Researcher: The target is a CRP-like cAMP-binding protein from Streptosporangiales, possibly only one domain of it.

Target sequence: MAAISVTERRALLAAAFPRRFERGTVFIRVGEPAKEAYVVVSGYVKVMAGNPEGNTALLAIRTAGDMVGEFAVLDGGPRSATVQAAGQVVVAAIPADVLHDFLADHPGTARAVQNGVTAKMRESIRHRADLNGVPVNLRLARVLHKLAGCYGRDDAEGLVLAVPLSQADLAALVGATEQSIRRGLAALREQGVITARYRRLIVKDMFRLQTLVDTGPEPPLHERITR

Starting binder: SSLEEERELIAKDMQEMFIEVFSKYPDNPEAAIEEAERLIKQDTYDPEIEAVYLKALEEIKKDLSLINNPEFFRELAKLVQ

Predicted starting complex, target first:
Amino acid sequence: MAAISVTERRALLAAAFPRRFERGTVFIRVGEPAKEAYVVVSGYVKVMAGNPEGNTALLAIRTAGDMVGEFAVLDGGPRSATVQAAGQVVVAAIPADVLHDFLADHPGTARAVQNGVTAKMRESIRHRADLNGVPVNLRLARVLHKLAGCYGRDDAEGLVLAVPLSQADLAALVGATEQSIRRGLAALREQGVITARYRRLIVKDMFRLQTLVDTGPEPPLHERITR
Amino acid sequence: SSLEEERELIAKDMQEMFIEVFSKYPDNPEAAIEEAERLIKQDTYDPEIEAVYLKALEEIKKDLSLINNPEFFRELAKLVQ
Repeated sequence: MAAISVTERRALLAAAFPRRFERGTVFIRVGEPAKEAYVVVSGYVKVMAGNPEGNTALLAIRTAGDMVGEFAVLDGGPRSATVQAAGQVVVAAIPADVLHDFLADHPGTARAVQNGVTAKMRESIRHRADLNGVPVNLRLARVLHKLAGCYGRDDAEGLVLAVPLSQADLAALVGATEQSIRRGLAALREQGVITARYRRLIVKDMFRLQTLVDTGPEPPLHERITR
Repeated sequence: SSLEEERELIAKDMQEMFIEVFSKYPDNPEAAIEEAERLIKQDTYDPEIEAVYLKALEEIKKDLSLINNPEFFRELAKLVQ
């Protein structure tokens, strides 16, 4: 959504309805029919493969400017994922018919939505490719670099990841076991790259983290988790 | 020193977590204890930090008033190397 003009963005949001969700609220549930799409206005949401009651895996984090729930609206199918508020979240809810009419009238916005969809597909492809050859510690460094660069907040201690992620969440994003994640985090901590406290994962040395991502193993670092 | 600063932050974070969790279960400390243990295991990334939090929980099980004692948490944070 960040690629559309200010005028078009303002017009789309003016046709939308604000919704506020508290931490833990599931407002899109996989398999259900879709009546609306959402643009995140503030806060963070977790996109998950299954329902929170069962086994589920974190697929992505989305934040302000990101659209969620658009796949089911665009293709008429059921919800493809579950979306849960990671803290307090404000979204702009766009009814399906409103979104269709807006995209028909605004080719620039239609292109931006299409680019968002293809970016999500490319992110998924890169993740799969990484699983086939990139060591766990390098995949972890890539995930942390993306989260810090896209969703980090400056603080006196360094760049704080604003979304508290469980060890299971990190393991799912990286495609590794929780034990492997713990070992990888310990190695980064020993190198002074990160520190960690309860619900706070902090990148202390973004430059060194970038260097780890750029200078990876002999197979080049062709794949990263991106928006 | 930077270790002393880190220990102060850990002590503060730890006390805040226990206050928050127990305030959700004012009439059911057993549920608060179960929830605290779950959150500690889920949301700490450092085994040394996790161990300190679990040690705090074991002492709090014996004496709930420790939740309101900042010195208790500062003493436990000294275990972090």

The structures and the effects of the mutations alike are computed from modelled interfaces; no experiment has measured any of them.

Researcher: The first variant carries Leu39→Met. Leu39 sits in the binder's second helix and packs on the target's Tyr198. Could Leu39→Met give the binder a tighter hold on the target?

Modeller: No, the predicted hold stays similar, so the reference keeps Leu39. Met39 only grazes the target's Tyr198 and Arg199. One flexible greasy side chain replaces another, which probably explains why so little changes.

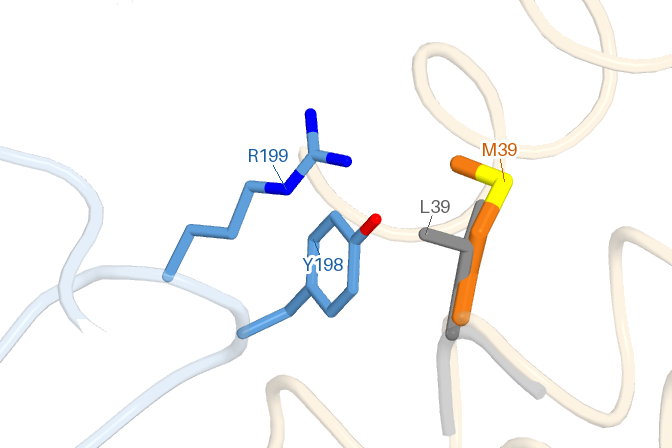
Leu39→Met beside the target's Tyr198 and Arg199, with the old side chain gray, the new one orange and target residues blue. Throughout, dashed lines are the polar contacts of just the one model drawn; the description keeps to bonds found in a majority of the models.

Researcher: Next, Met17→Leu and Asp46→Ser together. Met17, in the first helix, packs on the target's Tyr198. Asp46, in the loop after the second helix, packs on the target's Arg189 and forms a salt bridge with it. Would you kindly tell me whether this variant is a gain or a loss for binding, in your view?

Modeller: Seemingly a loss, by prediction, and the reference stands. The variant's modelled pose is too uncertain to read new contacts from. Serine has no charge to pair with Arg189, which may contribute, but the two mutations can't be separated here.

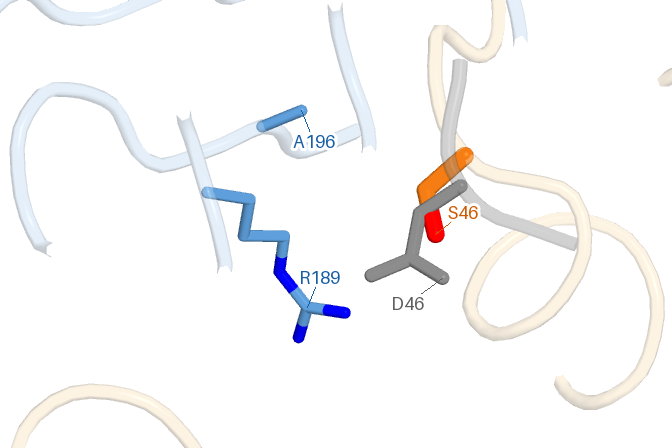
Asp46→Ser near the target's Arg189 and Ala196.

Researcher: Now Ile10→Glu with Pro47→Asp. Ile10, in the first helix, packs on the target's Arg197; Pro47, at the start of the third helix, lightly touches the target's Arg182. Is this variant an upgrade over the reference for binding?

Modeller: No, it's a predicted sideways move, and neither mutation is kept. Glu10 still packs on Arg197, and Asp47 forms a new salt bridge with Arg182. The contacts don't explain why that extra bridge brings no net benefit.

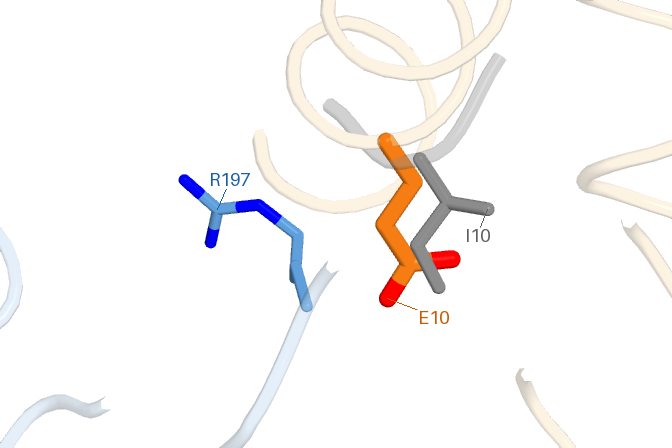
Ile10→Glu beside the target's Arg197.

Researcher: The next variant pairs Glu6→Met with Asp46→Gly. Glu6, in the first helix, hydrogen-bonds to the target's Thr195, and Asp46 holds its salt bridge with the target's Arg189. Answer with up, down, or flat: how does this variant affect binding?

Modeller: Down, and by a large margin in the predictions; the reference is unchanged. Again the pose is too unsure for new contacts to be trusted. Both replacements remove charged side chains that had polar partners, a plausible reason, though the blame can't be divided.

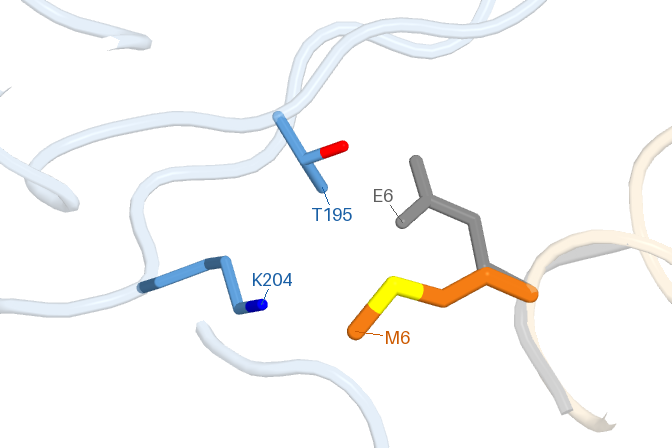
Glu6→Met, with the variant laid onto the earlier design's pose, near the target's Thr195 and Lys204.

Researcher: Take position 6 alone, then: Glu6→Lys, starting from the same hydrogen bond to the target's Thr195. Could Glu6→Lys give the binder a tighter hold on the target?

Modeller: Yes, a tighter hold is predicted, and Lys6 enters the reference. Lys6 also hydrogen-bonds to Thr195, so that bond doesn't account for the gain. A likelier reason is charge: the target's Glu157 lies nearby, and a positive side chain should suit it better than a negative one.

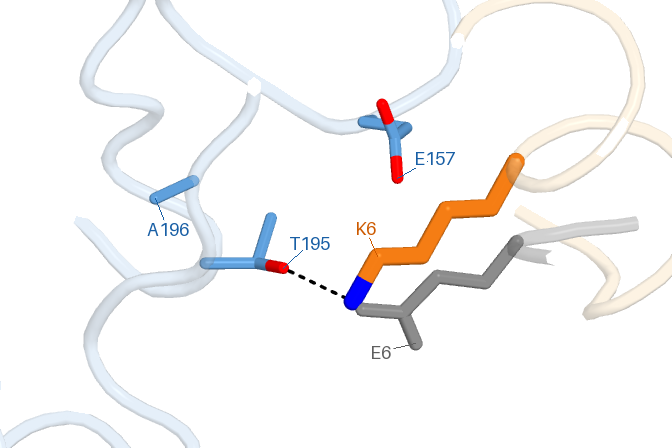
Glu6→Lys near the target's Glu157, Thr195 and Ala196.

Researcher: With Lys6 in place, the next variant has Glu5→Ile and Lys41→Leu. Glu5, in the first helix, just brushes the target's Ala156; Lys41, in the second, has only slight contact with the target's Gln167. Would you kindly tell me whether this variant is a gain or a loss for binding, in your view?

Modeller: Seemingly neither; the predictions call it a wash, and the reference stays put. Ile5 and Leu41 touch the same residues just as lightly. Side chains with so little contact probably have little to lose or win.

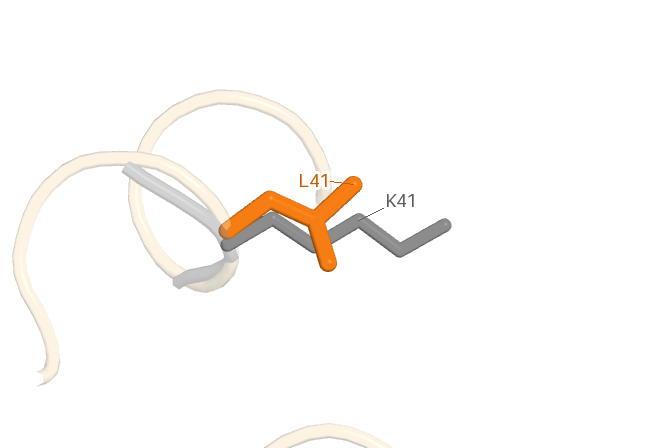
Lys41→Leu, with no target residue close enough to be drawn.

Researcher: Now Ile10→Tyr together with Asp13→Glu. Both residues are in the first helix and meet the target's Arg197: Ile10 packs on it, and Asp13 forms a salt bridge with it. Is this variant an upgrade over the reference for binding?

Modeller: No, it's a predicted downgrade, so Ile10 and Asp13 remain. Tyr10 still packs on Arg197, and Glu13 keeps the salt bridge. Tyrosine's bulk may fit less comfortably than isoleucine, but that is tentative, since the local contacts survive and two mutations came together.

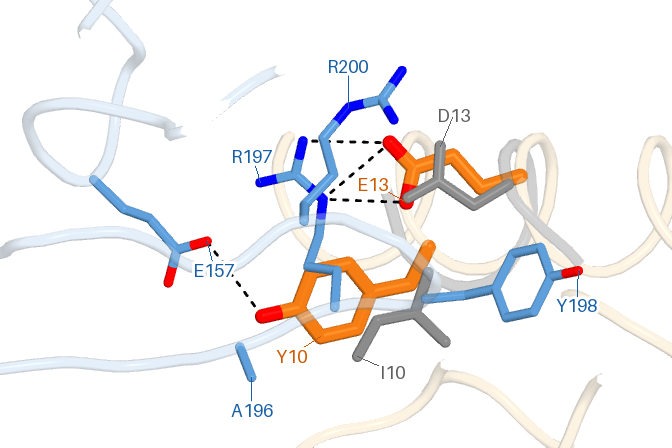
Ile10→Tyr and Asp13→Glu near the target's Glu157, Ala196, Arg197, Tyr198 and Arg200.

Researcher: Next is Lys6→Ala with Lys41→Arg. Lys6 hydrogen-bonds to the target's Thr195, while Lys41 barely meets the target's Gln167. Answer with up, down, or flat: how does this variant affect binding?

Modeller: Down, according to the predictions, and the reference keeps both lysines. Ala6 has no steady contact with the target, while Arg41 touches Gln167 as faintly as before. The likelier cause is alanine, too short and nonpolar to replace the hydrogen bond, though the pair isn't split.

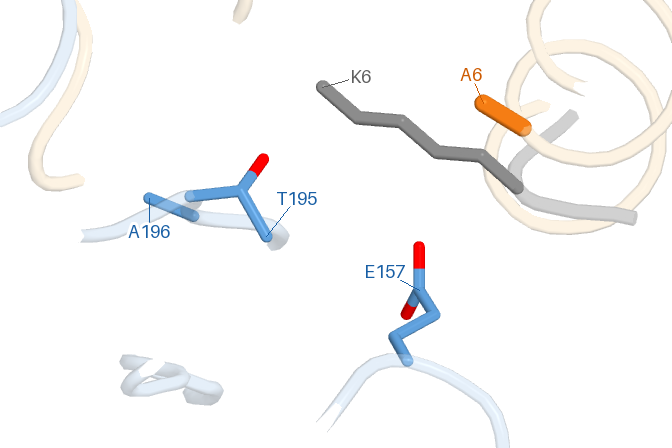
Lys6→Ala near the target's Glu157, Thr195 and Ala196.

Researcher: Back to position 39, with Leu39→Phe. In the current reference, Leu39 only skims the target's Tyr198 and Arg199. Could Leu39→Phe give the binder a tighter hold on the target?

Modeller: No, the hold stays similar in the predictions, and Leu39 remains. Phe39 does pack on Tyr198, but the binder's Gln42 stops packing on the target's Ser166. That loss may offset the added aromatic contact.

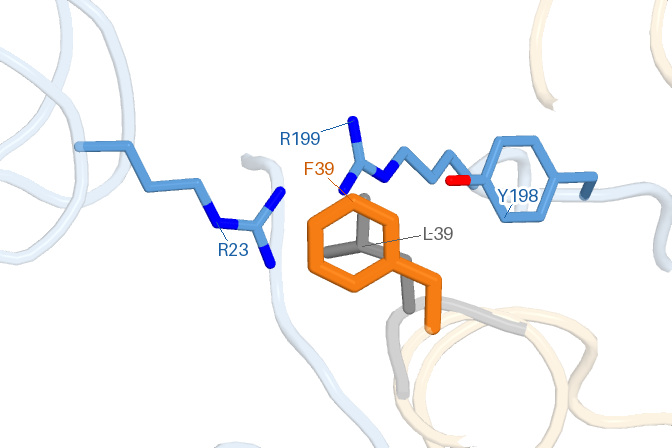
Leu39→Phe near the target's Arg23, Tyr198 and Arg199.

Researcher: Then a single mutation, Lys6→Arg, where Lys6 hydrogen-bonds to the target's Thr195. Would you kindly tell me whether the Lys6→Arg variant is a gain or a loss for binding, in your view?

Modeller: Seemingly a gain, on the predictions, and Arg6 joins the reference. It keeps the bond to Thr195, adds one to the backbone of Ala196, and packs on Glu157 with a salt bridge. Arginine's larger charged group can probably serve several polar partners at once.

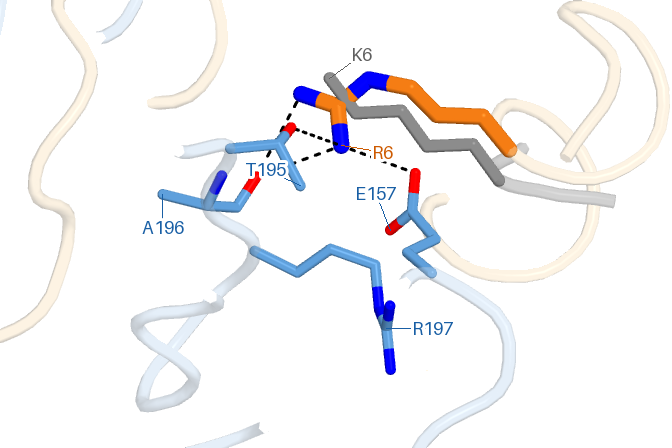
Lys6→Arg near the target's Glu157, Thr195, Ala196 and Arg197.

Researcher: With Arg6 present, consider Ser23→Asp and Leu39→Asn. Ser23, in the first helix, has no steady contact with the target; Leu39 lightly touches the target's Tyr198 and Arg199. Is this variant an upgrade over the reference for binding?

Modeller: Yes, it's a predicted upgrade, and both mutations are carried forward. Asn39 packs on Tyr198 and hydrogen-bonds to it, while Asp23 still has no steady contact. The binder's Gln42 also gains hydrogen bonds to the target's Ser166, Glu178 and the backbone of Ala168. Asparagine's polarity is the likelier reason, but Asp23 was not tested separately.

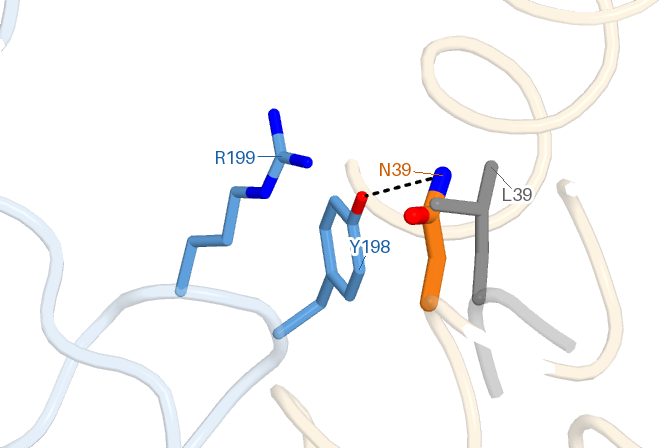
Leu39→Asn near the target's Tyr198 and Arg199.

Researcher: The next variant combines Asp43→Glu and Tyr45→Glu. Asp43, in the second helix, packs on the target's Tyr198 and Arg199, with a salt bridge and a backbone-to-backbone hydrogen bond to Arg199. Tyr45, in the following loop, packs on the target's Leu165, Ala196, Arg199, Arg200 and Leu201, and hydrogen-bonds to the backbones of Leu165 and Arg189. Answer with up, down, or flat: how does this variant affect binding?

Modeller: Down, steeply so in the predictions; the reference keeps Asp43 and Tyr45. Glu43 retains the salt bridge and backbone bond, whereas Glu45 makes only faint contacts. Putting a charge where an aromatic ring met greasy residues is the probable problem, though the mutations came together.

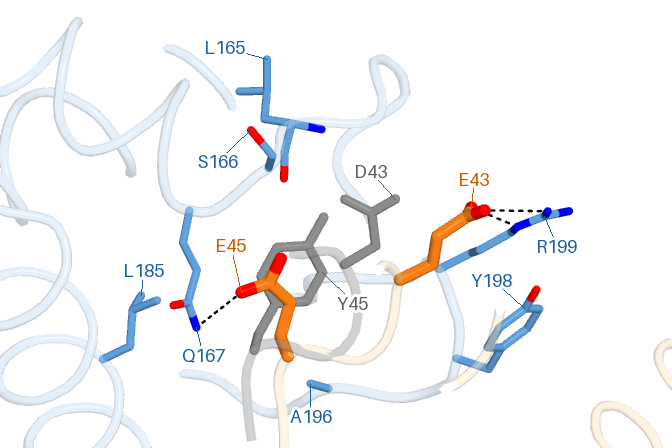
Asp43→Glu and Tyr45→Glu near the target's Leu165, Ser166, Gln167, Leu185, Ala196, Tyr198 and Arg199.

Researcher: Now Asp13→Glu with Met17→Lys. Asp13 forms a salt bridge with the target's Arg197, and Met17 packs on the target's Tyr198. Could this variant give the binder a tighter hold on the target?

Modeller: No, a much looser hold is predicted, and neither mutation is adopted. Glu13 keeps the salt bridge. Lys17 still packs on Tyr198 but brings its positive charge close to the target's Arg200, so repulsion is a reasonable suspect. Asn39 also loses its contacts with Tyr198.

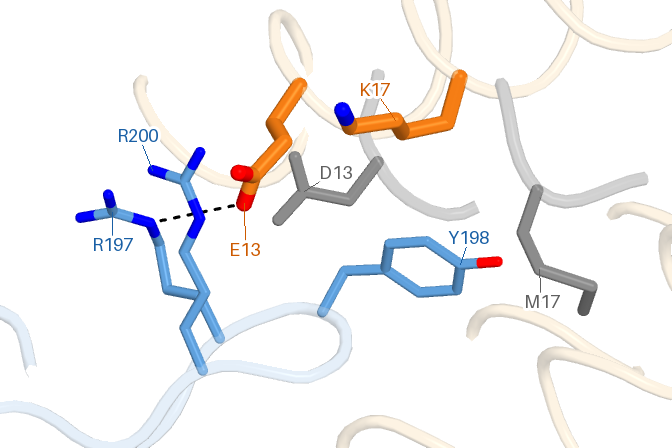
Asp13→Glu and Met17→Lys near the target's Arg197, Tyr198 and Arg200.

Researcher: Next, Arg6→Val and Asn39→Val together. Arg6 pairs with the target's Glu157 and hydrogen-bonds to Thr195 and the backbone of Ala196; Asn39 packs on the target's Tyr198 and hydrogen-bonds to it. Would you kindly tell me whether this variant is a gain or a loss for binding, in your view?

Modeller: Seemingly a loss, and a large one by prediction, so Arg6 and Asn39 stay. Val6 still packs on Glu157 and Val39 on Tyr198, but valine's side chain can't form hydrogen bonds or a salt bridge. That shared lack of polarity probably matters, without showing which position costs more.

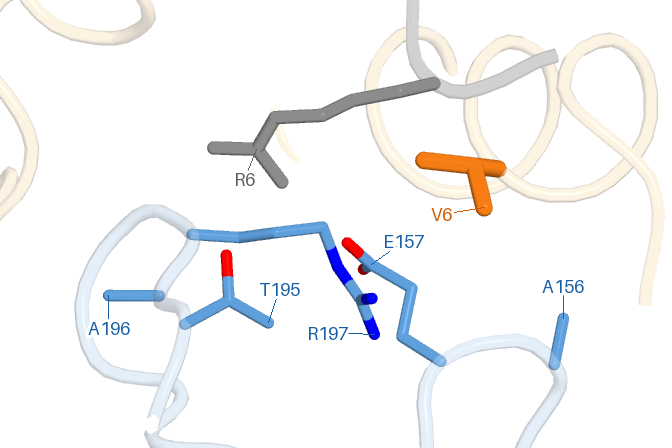
Arg6→Val near the target's Ala156, Glu157, Thr195, Ala196 and Arg197.

Researcher: Then Tyr53→Pro alone. Tyr53 is in the binder's third helix and packs on the target's Tyr198. Is Tyr53→Pro an upgrade over the reference for binding?

Modeller: No, it's a severe downgrade in the predictions, and Tyr53 is retained. Pro53 still packs on Tyr198, but the binder loses Arg6's bond to Thr195, Asp13's salt bridge with Arg197 and Asn39's bond to Tyr198. Proline fits poorly within helices and lacks an aromatic ring; either could contribute.

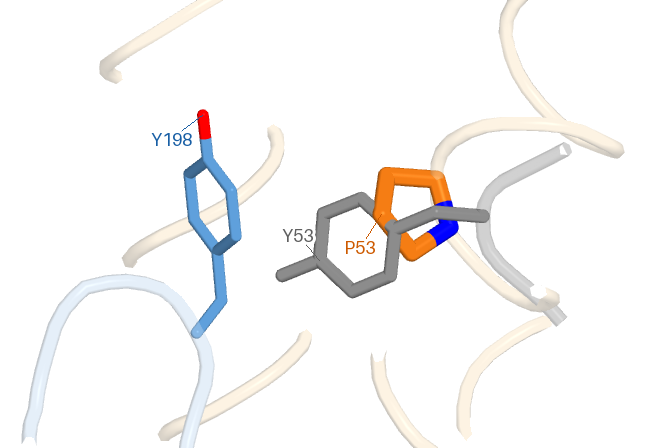
Tyr53→Pro beside the target's Tyr198.

Researcher: At the binder's first residue, in a loop, there is Ser1→Met. Ser1 has no steady contact with the target. Answer with up, down, or flat: how does the Ser1→Met variant affect binding?

Modeller: Flat, as far as the predictions show, and Ser1 stays. Met1 now packs on the target's Ala156 and Glu157. Extra contact at a loose chain end may simply be worth little.

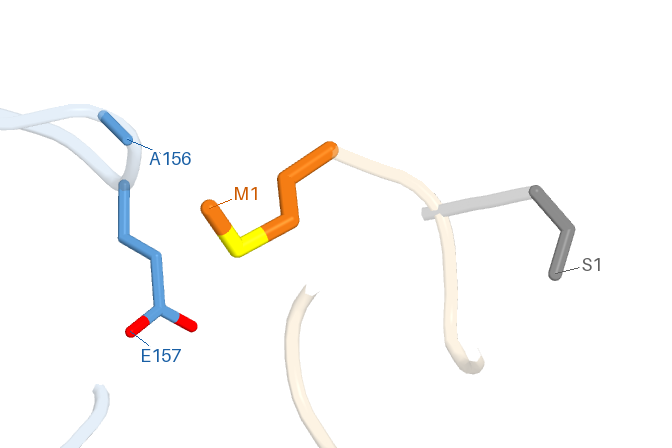
Ser1→Met, with the old binder laid onto the new pose, near the target's Ala156 and Glu157.

Researcher: Now Asp13→Glu alongside Asp43→Tyr. Asp13 has its salt bridge with the target's Arg197; Asp43 packs on the target's Tyr198 and Arg199, with a salt bridge and a backbone-to-backbone hydrogen bond to Arg199. Could this variant give the binder a tighter hold on the target?

Modeller: Yes, a tighter hold is predicted, and both mutations enter the reference. Tyr43 gives up the salt bridge but keeps the backbone bond, and packs on Pro164, Leu165, Ser166, Tyr198 and Arg199. Glu13 forms salt bridges with both Arg197 and Arg200. The broad aromatic surface and the longer acid may each help; their shares are unknown.

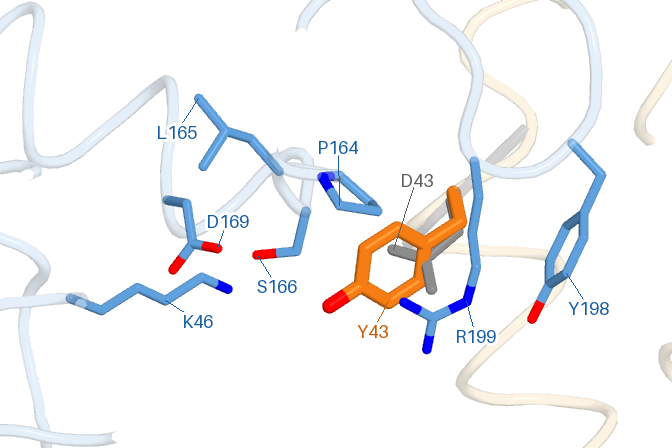
Asp43→Tyr near the target's Lys46, Pro164, Leu165, Ser166, Asp169, Tyr198 and Arg199.

Researcher: Which design stands as the best, and how does it compare with the start?

Modeller: It is the reference with Glu6→Arg, Asp13→Glu, Ser23→Asp, Leu39→Asn and Asp43→Tyr, predicted to bind far better than the start. Whether it truly binds is unknown.

Final binder: SSLEERRELIAKEMQEMFIEVFDKYPDNPEAAIEEAERNIKQYTYDPEIEAVYLKALEEIKKDLSLINNPEFFRELAKLVQ

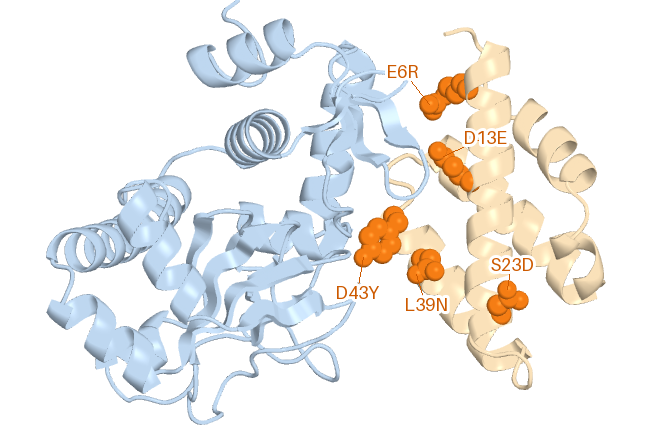
The whole final complex, with the target pale blue, the binder pale orange and the side chains changed from the start shown as orange spheres.

Researcher: What, then, does this target want from a binder?

Modeller: The predictions favor a long, positive side chain at binder position 6, facing the target's Glu157 and Thr195. Arginine does better than lysine, and lysine better than glutamate; small or greasy replacements appear only in losing pairs. Position 13 favors an acid facing Arg197, and glutamate can also reach Arg200, though its own contribution was never isolated.

Around the target's Tyr198, position 39 seems to prefer asparagine, which can pack and hydrogen-bond, while methionine and phenylalanine match leucine. Position 53 favors tyrosine over proline. Position 17 is best left as methionine on present evidence: lysine risks repulsion from Arg200, though it was tested only in a pair.

At position 43, a broad tyrosine looks promising, with the credit shared with Glu13. Position 45 appears to need its aromatic ring against Leu165, Ala196 and Leu201, so a charge there is best avoided. Keeping Asp46 opposite Arg189 is also sensible, since both variants that lost it fared worse, each with a second mutation.

Finally, new contacts alone are a poor guide: those gained by Asp47 and Met1 brought no predicted benefit. The predictions favor matching charge and polarity at the core positions over adding touches at the edge.